# Mutating a nanobody against a DNA base-flipping protein

The target is a DNA base-flipping protein, or possibly one domain of it: MQEFILHETNKSQFWLVLKQILSTGKRWRIKISEYREKRSLPQNSLMWKWNTEIADQLSATGVDRFTDEEVHEWLKDMYCPATPVTVFGMTRYVKSTRQLDIGEMHKYLTDIDQWAHQKGLRLTIPDNCEYLDLKRRQEE

The starting nanobody, numbered sequentially like the target: QVQLQESGGGLVQPGGSLRLSCAASGSISSFFAMGWYRQPPGKQREWVATIFRGGLPIYADSVKGRFAISRDNAKNTVYLQMNDLKPEDTAVYYCNALRRGISSWGQGTQVTVSS

Predicted starting complex, target first:
């Protein structure tokens, strides 16, 4: 099955494809769906980027050295919801970012972003990342 | 497995001061962070202040300039000096400590700010 990614710059090429298939004398079914780029910085990668940026800024104050793993644990304590996990038939509640779905992780990242802004900490938001994509969708 | 015990709560008039203490059952010198949260009547628990290893403090905007967090590693105790108290500061105050990914909570101490 052929796939054509249509946009403003290739309309003429699309018309050529249509002319070709119509010349066969056959009837064609065309399905159209929105094209979305597959690769965007994942939520987990952005989370670790922010943990590192926060740790570096806290360390730059000169009071002590802080690691991204320590920041990770502290932010989880502040913002990560506890989720049930069943182990050997027993339910336990854990704060693990690996247990968060896309929406829960987005809220977690949003809480961190808002907190950092309020405290004058600088976080980098890459132009092509899932966090920014989700944020734009919520603003529609 | 550190145990935390808060003290110093009570009833105070608006504009007054209180100092909360959080005594830990063991050494706090290596703890990444210790801090205070509060739960106002009928509301969710909210963050108040954190003091990181080495003594770096951070505060919620609602208490900045009025509250001061400090730690005394020799006494294994964290303090919250609360000045210029307002009725909105009425809450149960909880001490929290983070050690190697394990979060410990105290039982809480009531602070009531009322005329």
């Amino acid at each position: 099955m052929q796939e054509f990614i249509l946009h403003e710059t290739n309309k003429s090429q699309f018309w050529l494809v249509l002319k070709q298939i119509l010349s066969t004398g056959k009837r064609w079914r065309i399905k159209i769906s929105e094209y979305r780029e597959k690769r965007s910085l994942p939520q987990n990668s952005l989370m670790w980027k922010w943990n590192t940026e926060i740790a570096d800024q806290l360390s730059a104050t000169g009071v002590d050295r802080f690691t991204d793993e320590e920041v990770h644990e502290w932010l989880k304590d502040m913002y990560c919801p506890a989720t049930p996990v069943t182990v050997f038939g027993m339910t336990r509640y854990v704060k693990s970012t690996r247990q968060l779905d896309i929406g829960e992780m987005h809220k977690y990242l949003t809480d961190i972003d808002q907190w950092a802004h309020q405290k004058g900490l600088r976080l980098t938001i890459p132009d092509n990342c899932e966090y920014l994509d989700l944020k734009r969708r919520q603003e529609e | 497995q550190v145990q935390l015990q808060e003290s110093g709560g009570g009833l105070v008039q608006p504009g007054g001061s209180l100092r909360l203490s959080c005594a830990a059952s063991g050494s706090i010198s290596s703890f990444f962070a210790m801090g205070w949260y509060r739960q106002p009547p009928g509301k969710q628990r909210e963050w108040v202040a954190t003091i990181f290893r080495g003594g770096l403090p951070i505060y919620a905007d609602s208490v900045k300039g009025r509250f001061a967090i400090s730690r005394d590693n020799a006494k294994n105790t964290v303090y919250l000096q609360m000045n210029d108290l307002k009725p909105e500061d009425t809450a149960v105050y909880y001490c929290n400590a983070l050690r190697r990914g394990i979060s410990s909570w105290g039982q809480g101490t009531q602070v009531t700010v009322s005329s």

Nothing here is measured in a lab: the structures are computed, and each effect is judged from the modelled interface.

## Step 1: Gly54Ser and Ser103Gly

The nanobody's Gly54, in CDR2, grazes target Val63, while Ser103, in CDR3, hydrogen-bonds to target Asp77. With both mutated, predicted affinity is far lower than for the starting design, which remains the baseline. No reliable pose emerges, but glycine lacks the hydroxyl that could hold Asp77.

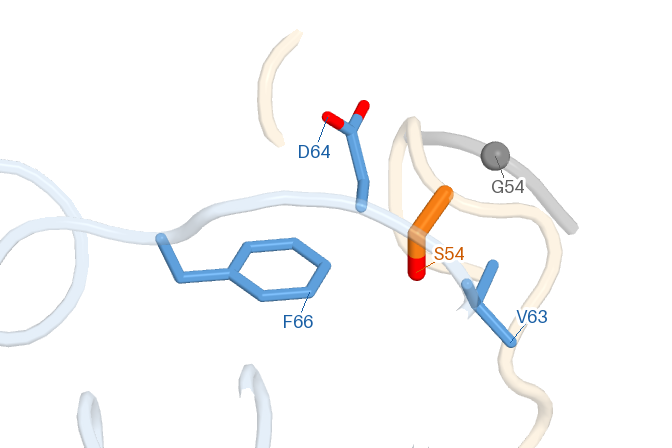
Gly54Ser overlaid on the baseline pose near target Val63, Asp64 and Phe66, with old side chains gray, new ones orange and target residues blue. Only one of the repeated predictions is pictured each time, with dashes for its possible hydrogen bonds; the text goes by what most predictions agree on, which may be fewer bonds.

## Step 2: Phe52Tyr and Leu98Tyr

Phe52 in CDR2 packs against target Leu58, Phe66 and Trp74, and Leu98 in CDR3 against target Glu73 and Trp74. The variant is predicted to bind much more weakly and is discarded. Its placement is uncertain, though a hydroxyl at 52 could be costly to bury among nonpolar neighbors.

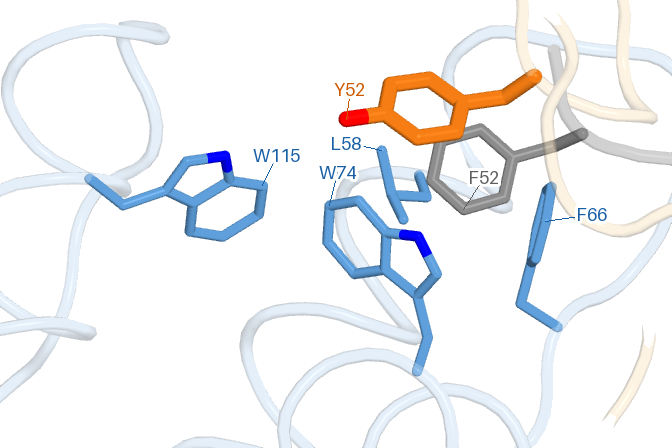
Phe52Tyr with target Leu58, Phe66, Trp74 and Trp115.

## Step 3: Phe32Leu and Phe52Tyr

Phe32 in CDR1 lies against target Phe66, Glu70, Val71 and Trp74, sharing both aromatic partners with Phe52. This pair badly underperforms in silico, so the baseline stays. New contacts cannot be assigned. Phe52Tyr recurs and is a suspect, but leucine also removes a ring at 32.

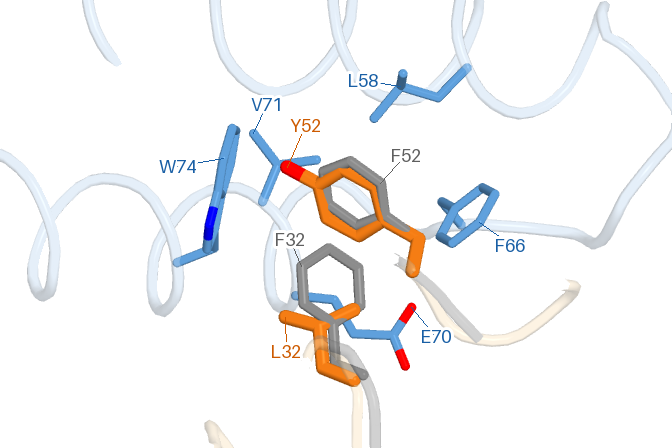
Phe32Leu and Phe52Tyr on the baseline pose, with target Leu58, Phe66, Glu70, Val71 and Trp74.

## Step 4: Gly55Phe and Ser103Glu

Gly55 in CDR2 has no lasting target contact, whereas Ser103 bonds to target Asp77. Together the mutations are expected to hurt greatly and are dropped. The model settles on no pose. Glutamate may repel Asp77, and losing glycine may strain the loop.

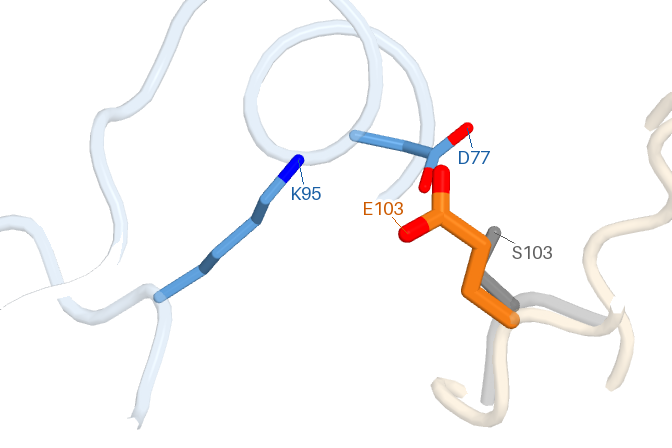
Ser103Glu on the baseline pose, with target Asp77 and Lys95.

## Step 5: Arg53Tyr and Leu98Met

Arg53 in CDR2 forms salt bridges with target Asp64 and Glu70, hydrogen-bonds to the Arg65 backbone, and packs against Asp64 and Phe66. Leu98 touches target Glu73 and Trp74. Predicted affinity is lower, and the baseline holds. Although the resulting geometry is unclear, neutral tyrosine cannot replace those salt bridges.

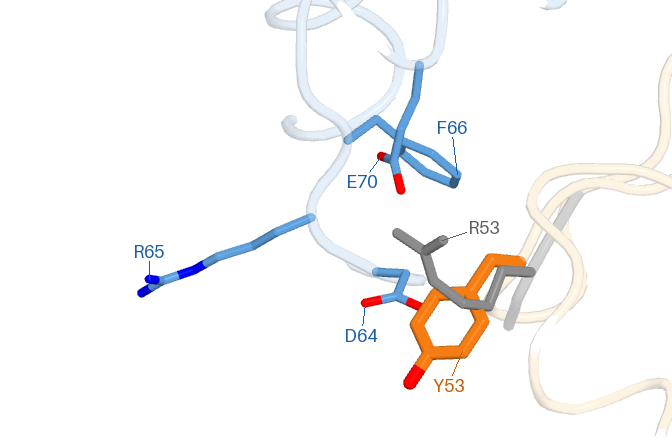
Arg53Tyr on the baseline pose, with target Asp64, Arg65, Phe66 and Glu70.

## Step 6: Gly55Val and Ile58Val

Gly55 makes no steady contact, while the nanobody's Ile58, also in CDR2, rests on target Trp74 and Trp115. The pair is predicted to weaken binding sharply and is set aside. No dependable pose results. Valine may be too short at 58, or too restrictive for the backbone at 55.

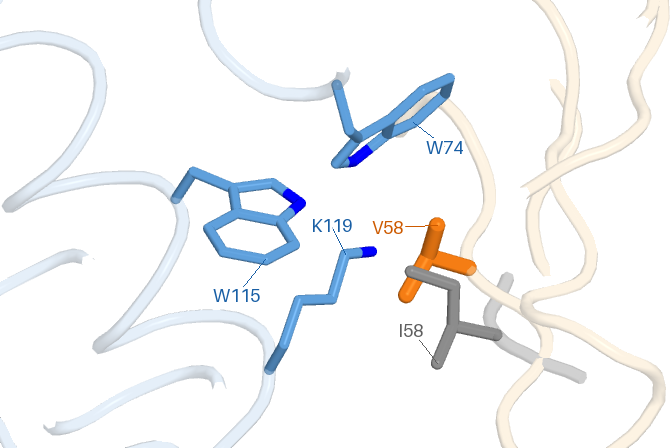
Ile58Val with target Trp74, Trp115 and Lys119.

## Step 7: Tyr59Trp and Asn96Arg

Tyr59 in CDR2 hydrogen-bonds through its backbone to target Lys119, and Asn96 in CDR3 just brushes target Asp77. The variant underperforms in silico and is not kept. Arginine could in principle pair with Asp77, but without a trustworthy pose, the loss goes unexplained.

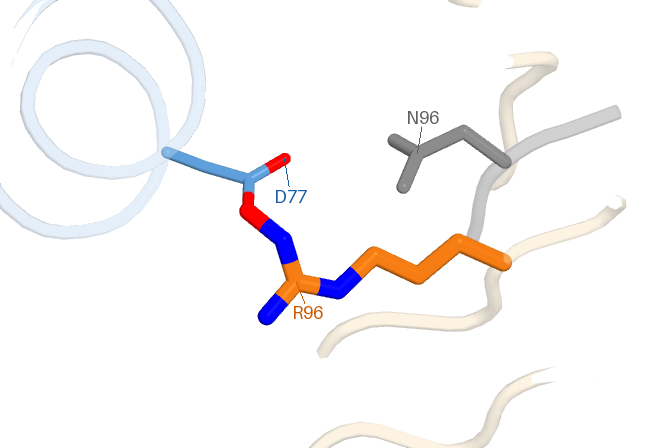
Asn96Arg with target Asp77.

## Step 8: Phe32Tyr and Gly54Ala

Phe32 packs against target Phe66, Glu70, Val71 and Trp74, and Gly54 skims Val63. Predicted affinity is much lower, leaving the baseline in place. The contacts are unresolved, but either a buried hydroxyl at 32 or a methyl group crowding the loop at 54 could be responsible.

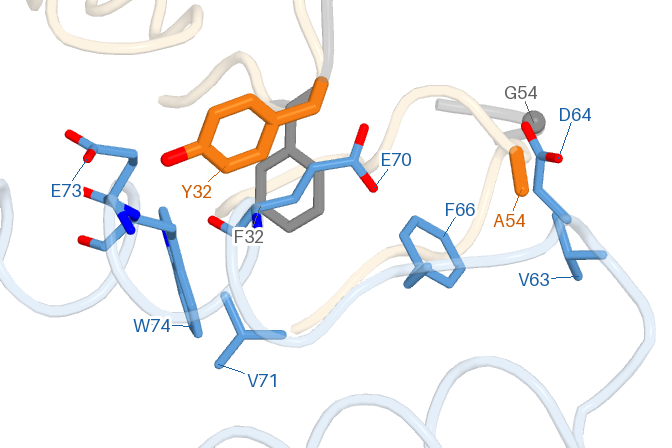
Phe32Tyr and Gly54Ala on the baseline pose, with target Val63, Asp64, Phe66, Glu70 and Trp74 among the residues drawn.

## Step 9: Gly54Ser and Ser103Gln

These mutations revisit Gly54, beside target Val63, and Ser103, bonded to target Asp77. The combination is expected to hurt severely and is abandoned. It yields no convincing pose. Glutamine can donate a hydrogen bond but may be too long here, and Gly54Ser could equally be at fault.

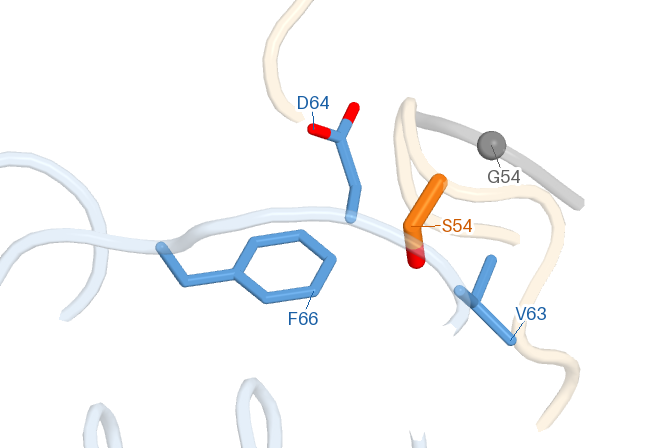
Gly54Ser on the baseline pose, with target Val63, Asp64 and Phe66.

## Step 10: Tyr59Phe and Leu98Arg

Tyr59 offers its backbone to target Lys119, while Leu98 contacts target Glu73 and Trp74. Predicted affinity is probably lower, so the baseline stands. The pose is uncertain too. Phenylalanine can make the same backbone bond, which tentatively points to the loss of leucine's compact packing.

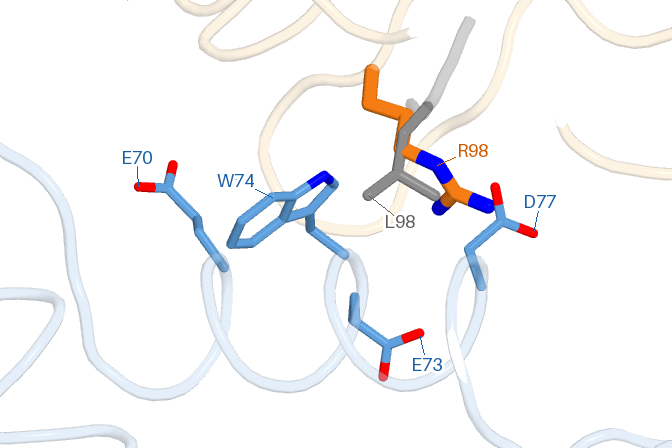
Leu98Arg with target Glu70, Glu73, Trp74 and Asp77.

## Step 11: Phe32Trp and Arg100Lys

Phe32 sits against target Phe66, Glu70, Val71 and Trp74, while Arg100 in CDR3 has no consistent partner. This variant is predicted to bind far more tightly and becomes the baseline.

Trp32 packs against Glu70 and Trp74, and Lys100 remains unengaged. Elsewhere, the nanobody's Trp47 gains contact with target Trp74, Leu56 meets Phe66, and the Gly54 backbone bonds to Asp64. Meanwhile Phe52 leaves target Leu58, Ile58 leaves Trp115, and Leu98 leaves Glu73. The larger ring may reseat the nanobody, bringing CDR2 against the target's Asp64 loop, although the two mutations are never separated.

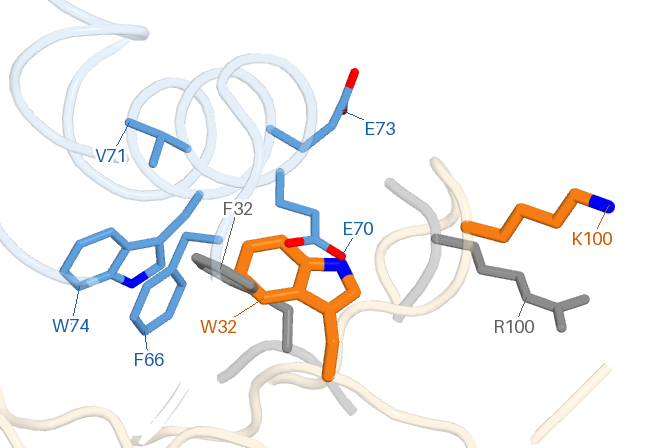
Phe32Trp and Arg100Lys, with target Phe66, Glu70, Val71, Glu73 and Trp74.

## Step 12: Leu98Ile and Ser103Ala

In the new baseline, Leu98 packs against target Trp74 and Ser103 still bonds to Asp77. The pair is predicted to weaken binding greatly and is not carried forward. The model cannot place it reliably. Alanine forfeits the hydroxyl, and isoleucine's earlier branching may fit Trp74 poorly.

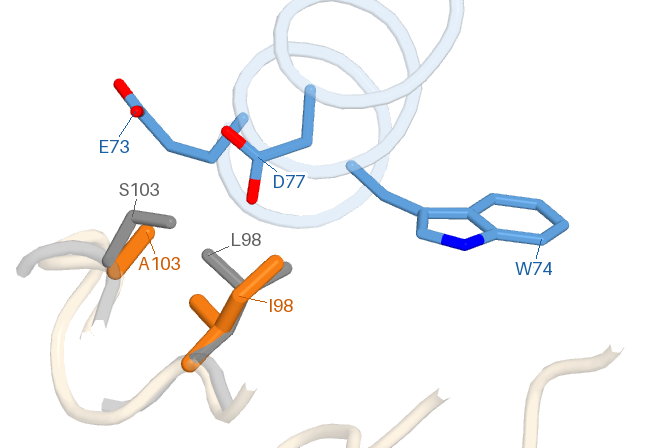
Leu98Ile and Ser103Ala on the baseline pose, with target Glu73, Trp74 and Asp77.

## Step 13: Pro57Leu and Ile58Met

In CDR2, Pro57 has no steady partner, while Ile58 now touches target Trp74 and Lys119. The variant outperforms the baseline in silico and replaces it.

Met58 keeps both contacts and also reaches the target's Leu58, whereas Leu57 stays unengaged. The nanobody's Trp32 trades Trp74 for Phe66, and Leu56 adds packing against Asp64. Methionine's longer, flexible chain may fill this hydrophobic site better, though removing proline could also relax the loop.

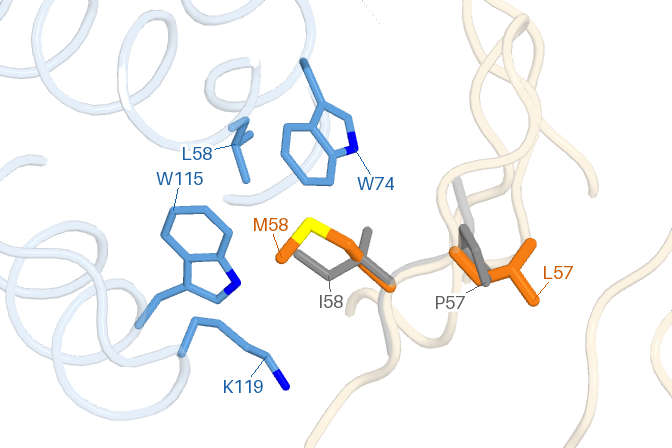
Ile58Met and Pro57Leu, with target Leu58, Trp74, Trp115 and Lys119.

## Step 14: Phe52Met and Gly54Pro

Phe52 spans target Phe66 and Trp74, and the Gly54 backbone bonds to target Asp64. Predicted affinity is far lower, so both original residues stay. No credible pose is found. Methionine gives up aromatic packing, while proline restricts the backbone and lacks an amide hydrogen to donate.

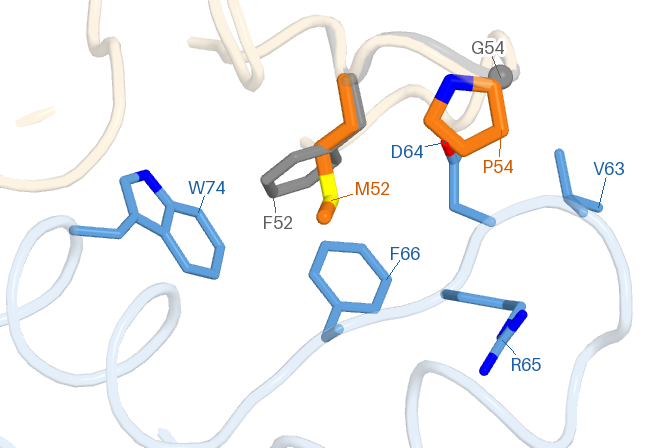
Phe52Met and Gly54Pro on the baseline pose, with target Val63, Asp64, Arg65, Phe66 and Trp74.

## Step 15: Trp32Asn and Leu56Lys

Trp32 lies against target Phe66 and Glu70. Leu56, in CDR2, packs against target Val63, Asp64 and Phe66, and its backbone bonds to Asp64. The variant is predicted to bind much more weakly and is dropped. Its contacts are unknown, but two polar replacements plausibly leave Phe66 poorly covered.

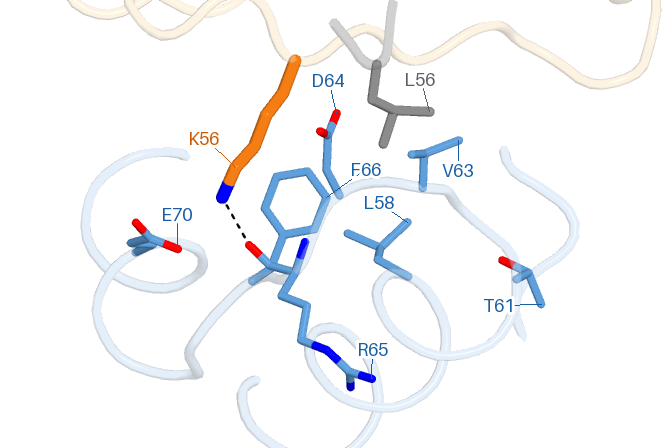
Leu56Lys with target Val63, Asp64, Phe66 and their neighbors.

## Step 16: Thr50Phe and Arg53Lys

Thr50 in CDR2 both packs against and hydrogen-bonds to target Trp74, while Arg53 now only grazes target Asp64. The pair is expected to hurt substantially, and the baseline is retained. No firm pose emerges. Lysine preserves the charge, so phenylalanine, bulky and lacking a hydroxyl, seems the likelier cause.

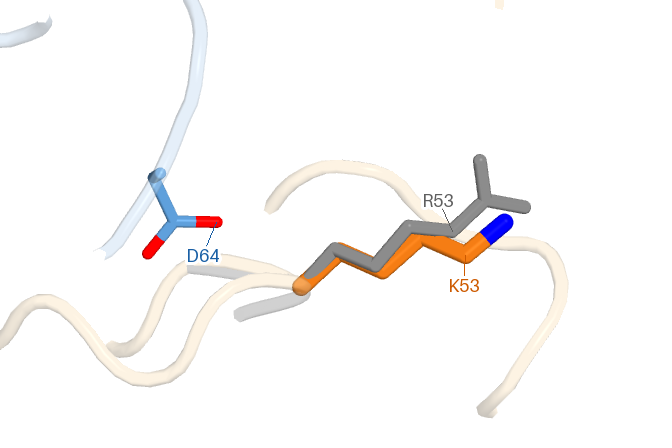
Arg53Lys on the baseline pose, with target Asp64.

## The resulting design

The best design comes from step 13 and carries Phe32Trp, Pro57Leu, Ile58Met and Arg100Lys. Its interface is confidently modelled, and its predicted affinity is far higher than at the start.

Its sequence is: QVQLQESGGGLVQPGGSLRLSCAASGSISSFWAMGWYRQPPGKQREWVATIFRGGLLMYADSVKGRFAISRDNAKNTVYLQMNDLKPEDTAVYYCNALRKGISSWGQGTQVTVSS

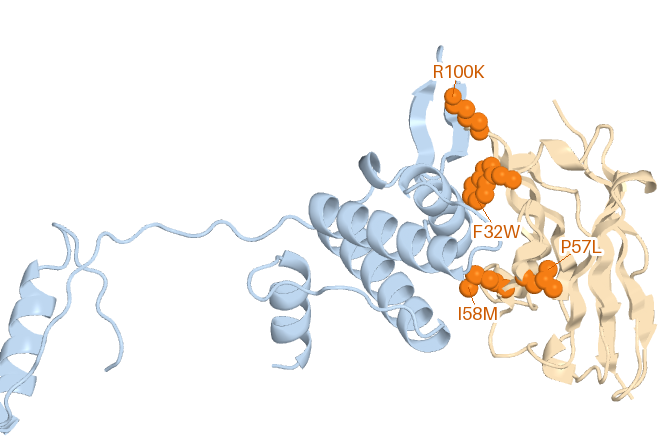
The final complex, with the target pale blue, the nanobody pale orange and the mutated side chains as orange spheres.

## What this target wants from a binder

The predictions favor hydrophobic cover for two target aromatics. Trp74, on a helix, is surrounded by the nanobody's Trp47, Thr50, Phe52, Met58 and Leu98, while Phe66, on a loop, meets Trp32, Phe52 and Leu56. The preferred side chains are a large ring at 32, phenylalanine at 52, small polar threonine at 50, a long nonpolar chain at 58, and leucine at 56 and 98.

Polar contacts frame this core. Target Asp64 bonds to the backbone of nanobody residues 54 to 56, where the glycines appear worth keeping. Target Asp77 suits the short donors Asn96 and Ser103, with framework Tyr37 and Trp105 packed alongside. Target Lys119 pairs with the nanobody's Asp61 and the Tyr59 backbone.

The predictions discourage replacing Gly54, Gly55 or Ser103, shrinking 32 or 58, adding bulk at 50, and putting polar groups into the core. Because every step changes two residues, these preferences for individual positions remain inferences.